# Fitting a nanobody to the strand and helix of a STAS domain

An exposed strand and a helix ask different things of a binder. The strand offers backbone hydrogen bonds, which need a partner chain in precise alignment. The helix offers side chains, some greasy and some polar, which need matching shapes. Our site, on a STAS domain-containing protein from Methylophilaceae, presents both at once.

Target sequence: MQIIQKEDAWHLSGDLVVKNITQVLDASKLLEMPANLQLDFAEVSEVDTSAISLILEFQRRAIQQHTQVIVLNVPDNLLSLMQLYGVETFIVRS

Starting nanobody (VHH): EVQLVESGGGLVQAGGSLRLSCVASGIDVEDSIMAWYRQPPGNERDWVATIYGDVLAYADSVKGRFTVSRDNAKNTLYLQMNSLEPEDTATYYCWDYNNDIWGQGTLVTVSS

Co-folded model of the target and the binder:
């Protein structure tokens, strides 16, 4: 699992699953969160429901900084999970 | 007592490679959020890379050129720096997030 920080974006690659989601969240504490963070899933390969928890936590951090997260390139299975749990309307996508 | 000691810095020509080491004591690097930072001459300290468990994070400026890793048996953090550029000239520090402890730094100078 890898995060690449660009000026306006965090590019995620690898798996976002229950076994690593806490480590991803904790490692991300060292990254600067830009205004209107673009959270990019283009290189994410495997997801489970813990990826939703990750998105919501990043949104909570962004709200505390008076900004937002915009989620890019959501994999189809993650979109289906978001719809199943009724959170699609709470997540800003591009 | 937590201590971090960097080594491996030096003078290298552009396009060259160096591997930095950070030997830790008082913590287990395996269980710690560890990072590399760098401070170019006359500038602020910039984040370079983070390692925590199996999670790696990199600044875009070093993506594909630098690799962070650790050796748990030696309690040592590494930064492999390839394809070095003059802009990579800086003092490199390792950092333990949980204890807010820095190493002394190791100077890397990349000449053209």
């Amino acid at each position: 699992m890898q995060i690449i920080q660009k000026e306006d974006a965090w590019h995620l690659s690898g798996d976002l699953v229950v076994k690593n989601i806490t480590q991803v969240l904790d490692a991300s504490k060292l990254l600067e969160m830009p205004a209107n963070l673009q959270l990019d899933f283009a290189e994410v390969s495997e997801v489970d429901t813990s990826a939703i928890s990750l998105i919501l936590e990043f949104q909570r951090r962004a709200i505390q900084q008076h900004t937002q997260v915009i989620v890019l390139n959501v994999p189809d299975n993650l979109l289906s999970l978001m719809q199943l749990y009724g959170v699609e309307t709470f997540i800003v996508r591009s | 007592e937590v201590q971090l000691v960097e080594s491996g810095g030096g003078l290298v020509q552009a396009g060259g490679s160096l591997r930095l080491s950070c030997v830790a004591s008082g913590i287990d690097v395996e269980d710690s959020i560890m990072a590399w930072y760098r401070q170019p001459p006359g500038n602020e300290r910039d984040w370079v890379a983070t390692i925590y468990g199996d999670v790696l994070a990199y600044a875009d400026s070093v993506k594909g050129r630098f690799t962070v890793s650790r050796d748990n048996a030696k309690n040592t953090l590494y930064l492999q720096m390839n394809s070095l550029e003059p802009e990579d000239t800086a003092t490199y520090y390792c950092w333990d997030y949980n204890n807010d402890i820095w190493g002394q730094g190791t100077l890397v100078t990349v000449s053209s």

Every structure and outcome here is computed, and none comes from a binding experiment. Numbering is sequential along each chain, without an antibody scheme.

In the starting model, the nanobody's CDR2 and neighboring framework run along the target strand, M1 to K6. All three CDRs meet the target helix, Q23 to L30. Replacements are always in the binder, and each variant is built on and compared with the best design so far.

## The strand and the helix beside it

Is the variant with L56→H and Y58→T a stronger binder?

Prediction: No, it is much weaker. Binder L56 pairs its backbone with target M1 and I3, while binder Y58 pairs with I3 and Q5 and lays its ring against Q2 and I4. The variant has no reliable docked structure. Backbone bonds can survive a side-chain swap, so the lost ring may matter, but the two replacements cannot be separated.

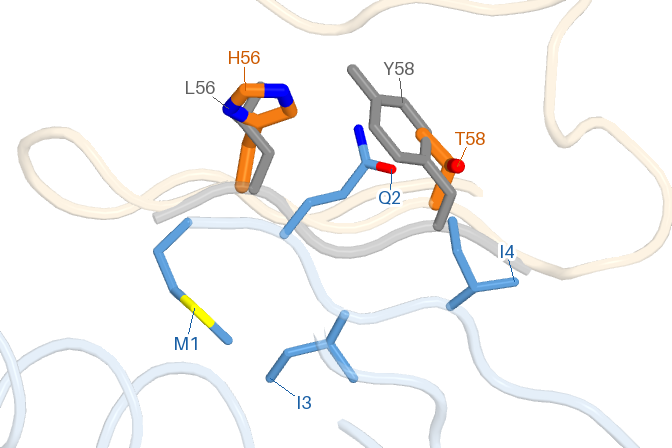
L56→H and Y58→T overlaid on the earlier pose by target M1 to I4, with old side chains gray, new ones orange and target residues blue. Dashes in these pictures mark polar contacts in a single prediction; some don't hold up in repeat predictions, and the text doesn't count them.

Would W95→M strengthen the binder's grip?

Prediction: No, it weakens the grip greatly. Binder W95, in CDR3, rests against target L30, and with methionine the complex becomes uncertain. Both side chains are hydrophobic, which suggests that the broad, rigid ring supplies something a flexible chain cannot.

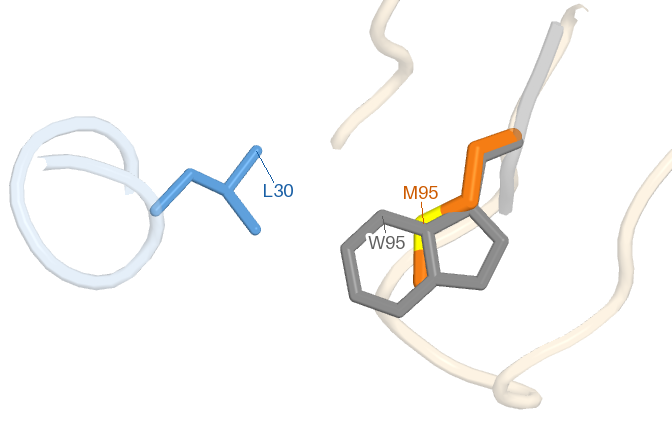
W95→M overlaid on the earlier pose beside target L30.

Claim: T50→Y, V55→M and A57→S together make a better binder. Agree or disagree?

Prediction: Disagree; it binds far worse. Binder T50 touches target A27 and L30, binder V55 sits among M1, Q23, V24 and A27, and binder A57 meets I3. No convincing arrangement emerges afterward. Two bulkier side chains and a new hydroxyl may be too much for this mostly nonpolar seam.

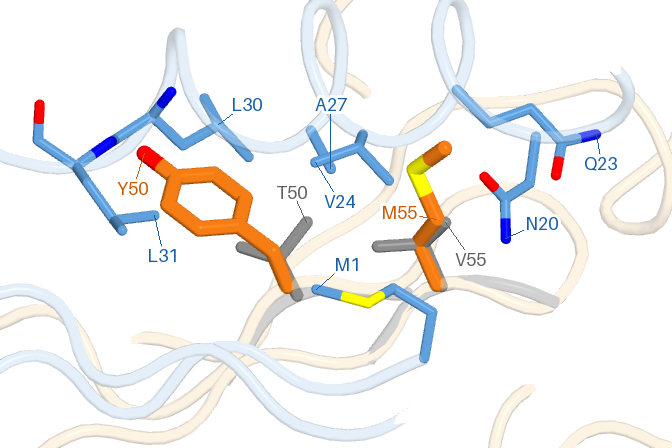
T50→Y and V55→M overlaid on the earlier pose near target M1, Q23, V24, A27 and L30.

Would Y52→D with Y58→D count as affinity maturation?

Prediction: No, it erodes affinity sharply. Binder Y52 lies against target Q23 and D26, and binder Y58 covers Q2 and I4. The variant's placement is unresolved. Plausibly, one new carboxylate repels target D26 while the other makes a poor cover for I4.

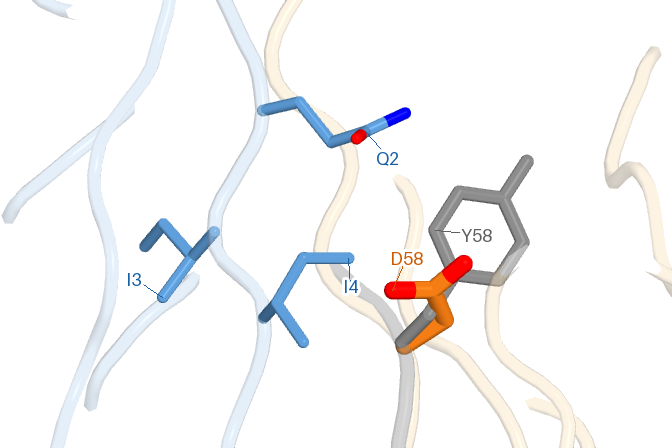
Y58→D overlaid on the earlier pose beside target Q2, I3 and I4.

## CDR3 and the end of the helix

What is your best estimate: does S32→H with Y97→H strengthen, weaken or preserve binding?

Prediction: It weakens binding considerably. Binder S32 has no lasting target contact, whereas binder Y97 leans on target K29 and L30. The variant cannot be placed reliably. Position 97 is the more obvious suspect, though this pair does not isolate it.

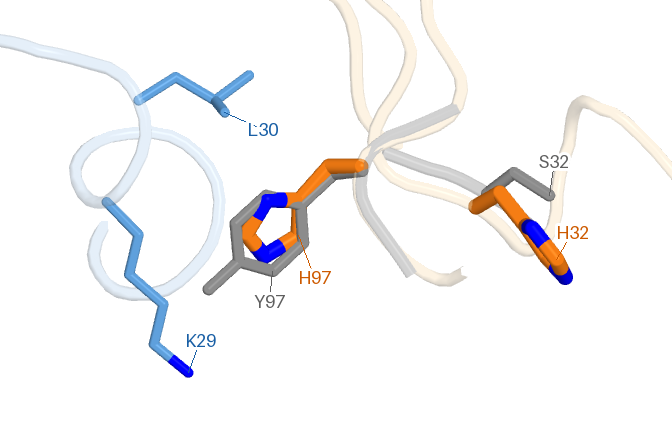
S32→H and Y97→H overlaid on the earlier pose, with target K29 and L30.

Is the variant with D54→M and Y97→W a stronger binder?

Prediction: No, it is far weaker. Binder D54 makes a backbone hydrogen bond to target Q23, and Y97 covers target K29 and L30. With no dependable model of the new complex, either the loss of a polar loop residue or the larger ring could be responsible.

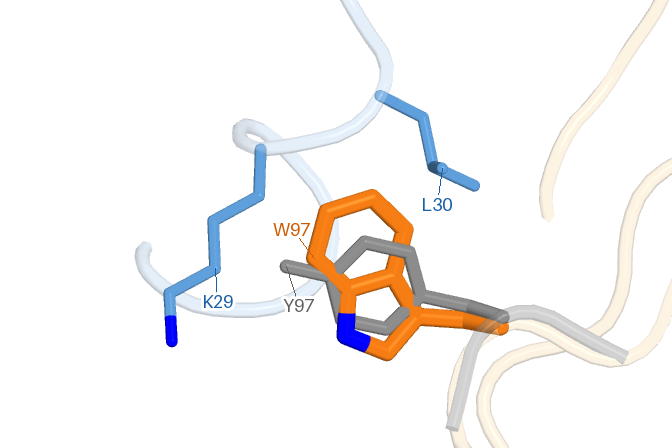
Y97→W overlaid on the earlier pose beside target K29 and L30.

Would Y97→H alone tighten the grip?

Prediction: No, it loosens it greatly. Tyrosine's contacts with target K29 and L30 give way to an uncertain complex. In this background, the smaller, more polar ring is enough to cause a large loss, perhaps because it shields the leucine less well.

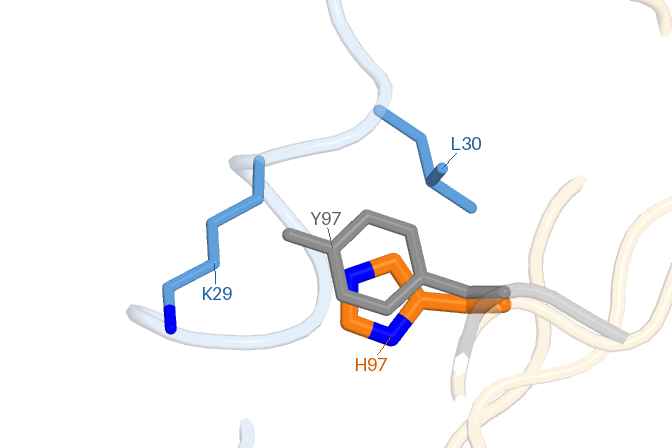
Y97→H overlaid on the earlier pose beside target K29 and L30.

## CDR2 between helix and strand

Claim: Y52→H improves on the best design so far. Agree or disagree?

Prediction: Agree, it binds better. Histidine touches target Q23 and D26 just as tyrosine does, so the contacts alone do not explain the gain. A compact ring with polar nitrogens may suit this glutamine and aspartate better. H52 is carried forward.

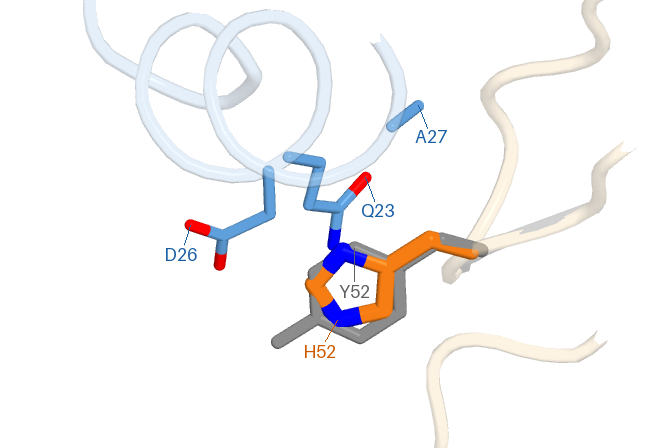
Y52→H beside target Q23, D26 and A27.

Would I33→T, T50→Y and Y58→F together mature affinity?

Prediction: No, they erode it badly. Binder position 33 goes from contacting target D26 and L30 to merely grazing L30. Position 50 shifts from target A27 and L30 to L30 and L31, and F58 keeps the strand bonds and target I4 but loses Q2.

Elsewhere, binder H52 gains target A27, but W95 loses target L30 and Y97 loses target K29. The bulky Y50 may be displacing CDR3, although any of the three replacements could contribute.

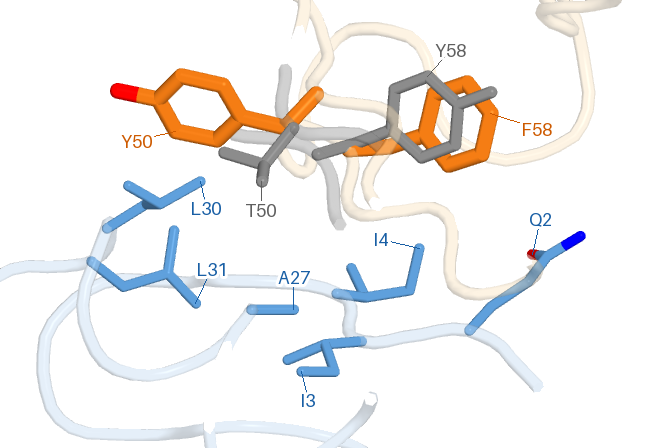
T50→Y and Y58→F with target Q2, I3, I4, A27, L30 and L31.

By your estimate, do L56→V, A57→V and Y97→E strengthen, weaken or preserve binding?

Prediction: They weaken it greatly. Before the change, binder L56 pairs with the target strand, A57 touches target I3 and Y97 meets target K29 and L30. Afterward, the docking is unreliable. Valine generally suits strands, but it may crowd position 57, and glutamate offers a leucine little.

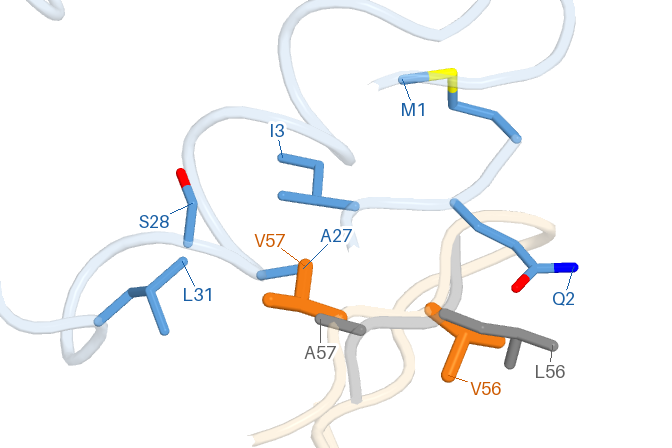
L56→V and A57→V near target M1, Q2, I3, A27 and L31.

Is the A57→P variant a stronger binder?

Prediction: No, it is much weaker. Binder A57 contacts target I3 from between the two strand-pairing residues, L56 and Y58. Proline leaves no well-defined complex, probably because its ring restricts the backbone and removes an amide hydrogen in the middle of that strand.

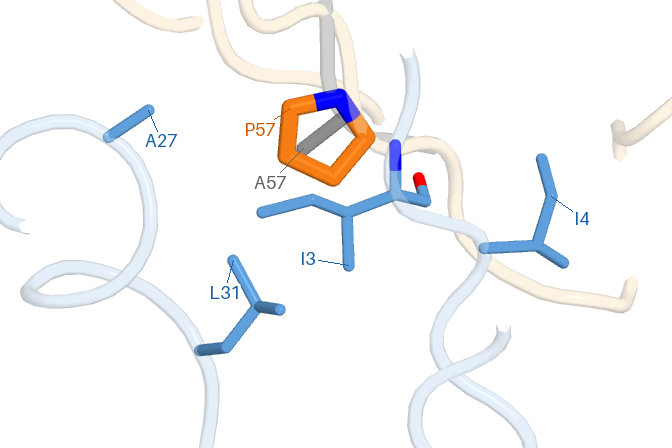
A57→P overlaid on the earlier pose near target I3, I4, A27 and L31.

## Around target L30 and along the strand

Would T50→L with Y97→H strengthen the grip?

Prediction: Yes, it strengthens binding. Binder L50 keeps threonine's contacts with target A27 and L30, while H97 holds L30 but lets go of K29. Binder H52 also loses target D26, and V55 loses target A27.

Since Y97→H alone is harmful in the starting design, leucine's greater nonpolar surface is a plausible source of the gain. However, H52 is now present too, and T50→L is never tested alone. Both replacements are carried forward.

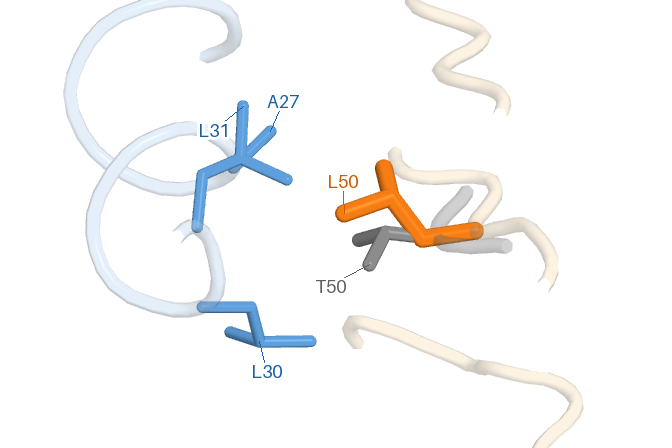
T50→L beside target A27, L30 and L31.

Claim: L56→I, A57→L and Y58→F together make a better binder. Agree or disagree?

Prediction: Disagree; it binds far worse. These binder positions supply backbone bonds to target M1, I3 and Q5, plus contacts with Q2, I3 and I4. Although two swaps are conservative, the variant finds no settled position. Leucine may be too large for alanine's place, but that is not isolated.

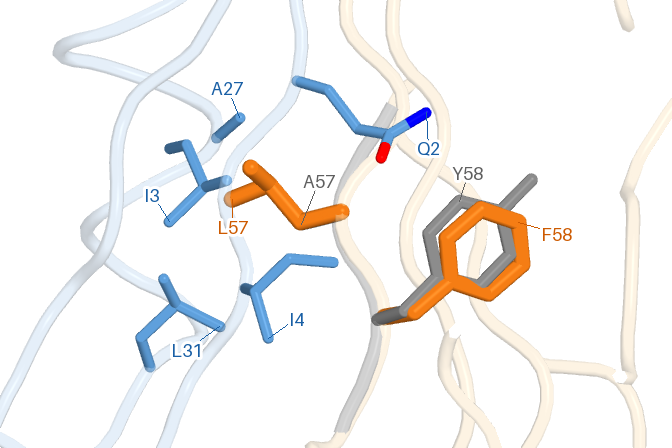
A57→L and Y58→F overlaid on the earlier pose near target Q2, I3, I4, A27 and L31.

Would D28→I, S32→H and H97→Y together count as affinity maturation?

Prediction: Yes, affinity improves. Binder positions 28 and 32, in CDR1, have no persistent target contact before or after, and the restored Y97 touches target L30 as histidine does. These contacts leave the gain unexplained. Tyrosine may cover the leucine better, or CDR1 may act indirectly. All three are carried forward.

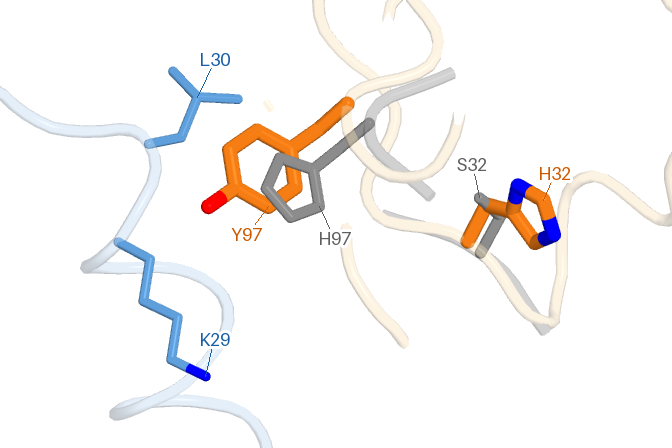
H97→Y and S32→H, with target K29 and L30.

## The CDR2 turn and the edges of the site

What would you estimate for D54→N, L56→S and Y97→K: stronger, weaker or unchanged binding?

Prediction: Much weaker. Binder N54 keeps the bond to target Q23, S56 still pairs with target M1 and I3, and K97 still reaches target L30. Yet binder L50 and H52 lose the contacts they have by now made with target L31 and A27, respectively. Intact backbone bonds are apparently not enough when the fit against the helix slackens.

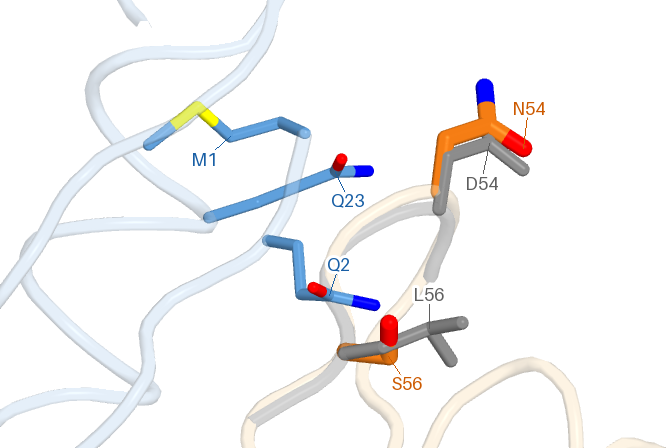
D54→N and L56→S near target M1, Q2 and Q23.

Is the Y97→F variant a stronger binder?

Prediction: No, it is far weaker. Binder Y97 rests against target L30, and removing just its hydroxyl leaves the complex uncertain. That contact does not explain so large an effect, but a hydrophobic ring alone appears insufficient.

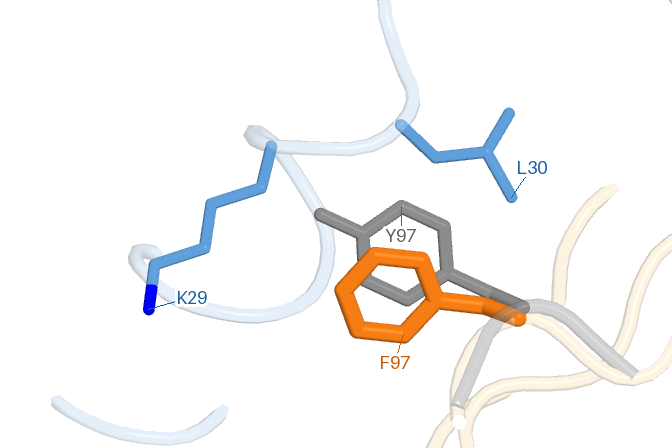
Y97→F overlaid on the earlier pose beside target K29 and L30.

Would Y58→D with Y97→I strengthen the grip?

Prediction: No, it weakens it severely. The binder gives up one ring over target Q2 and I4 and another against target L30, and no trustworthy docking remains. Either loss could be enough.

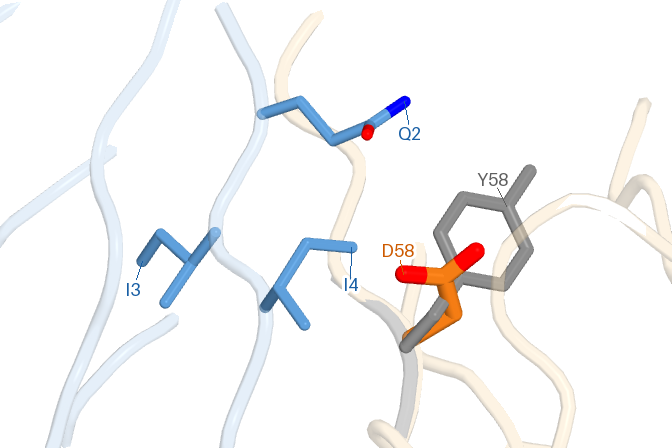
Y58→D overlaid on the earlier pose beside target Q2, I3 and I4.

Claim: D54→E with V55→F makes a better binder. Agree or disagree?

Prediction: Disagree; it binds much worse. Binder E54 preserves the backbone bond to target Q23. F55 keeps valine's contacts with target M1 and V24, loses Q23 and adds Q2, I3 and A27, while binder L50 loses target A27. The ring reaches more residues but may wedge the surfaces apart, though glutamate could share the blame.

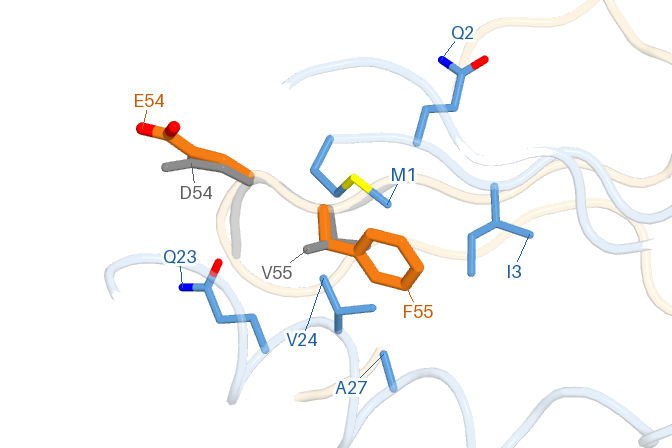
D54→E and V55→F among target M1, Q2, I3, Q23, V24 and A27.

## What this target wants from a binder

The best design overall carries D28→I, S32→H, T50→L and Y52→H, with tyrosine back at position 97. It is predicted to bind far better than the start, through a confidently modelled interface.

Final sequence: EVQLVESGGGLVQAGGSLRLSCVASGIIVEDHIMAWYRQPPGNERDWVALIHGDVLAYADSVKGRFTVSRDNAKNTLYLQMNSLEPEDTATYYCWDYNNDIWGQGTLVTVSS

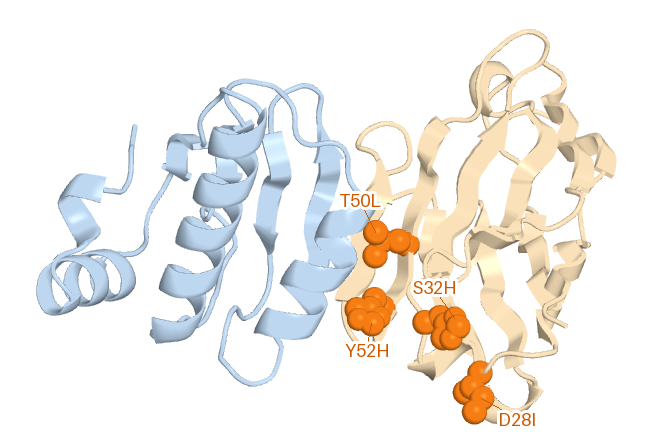
The final complex, with the target pale blue, the binder pale orange and side chains that differ from the start as orange spheres.

Along the strand, the predictions favor keeping binder L56, Y58 and D60, whose backbones pair with target M1, I3 and Q5. They also favor a small A57, a compact V55 and tyrosine at 58 covering target I4, though much of this evidence comes from combined replacements.

On the helix, they favor a largely hydrophobic cluster around target L30, built from binder I33, W47, L50, W95 and Y97. At the polar end, histidine at 52 suits the neighborhood of target Q23, with binder D54 keeping its backbone bond there.

The clearest things to avoid are proline at 57, methionine at 95 and phenylalanine at 97. Histidine at 97 depends on its background. Variants with aromatic bulk at 50 or 55, or aspartate at 52 or 58, also fare poorly, always alongside other changes. Overall, the predictions favor an undisturbed strand pairing and side chains sized to fit the helix.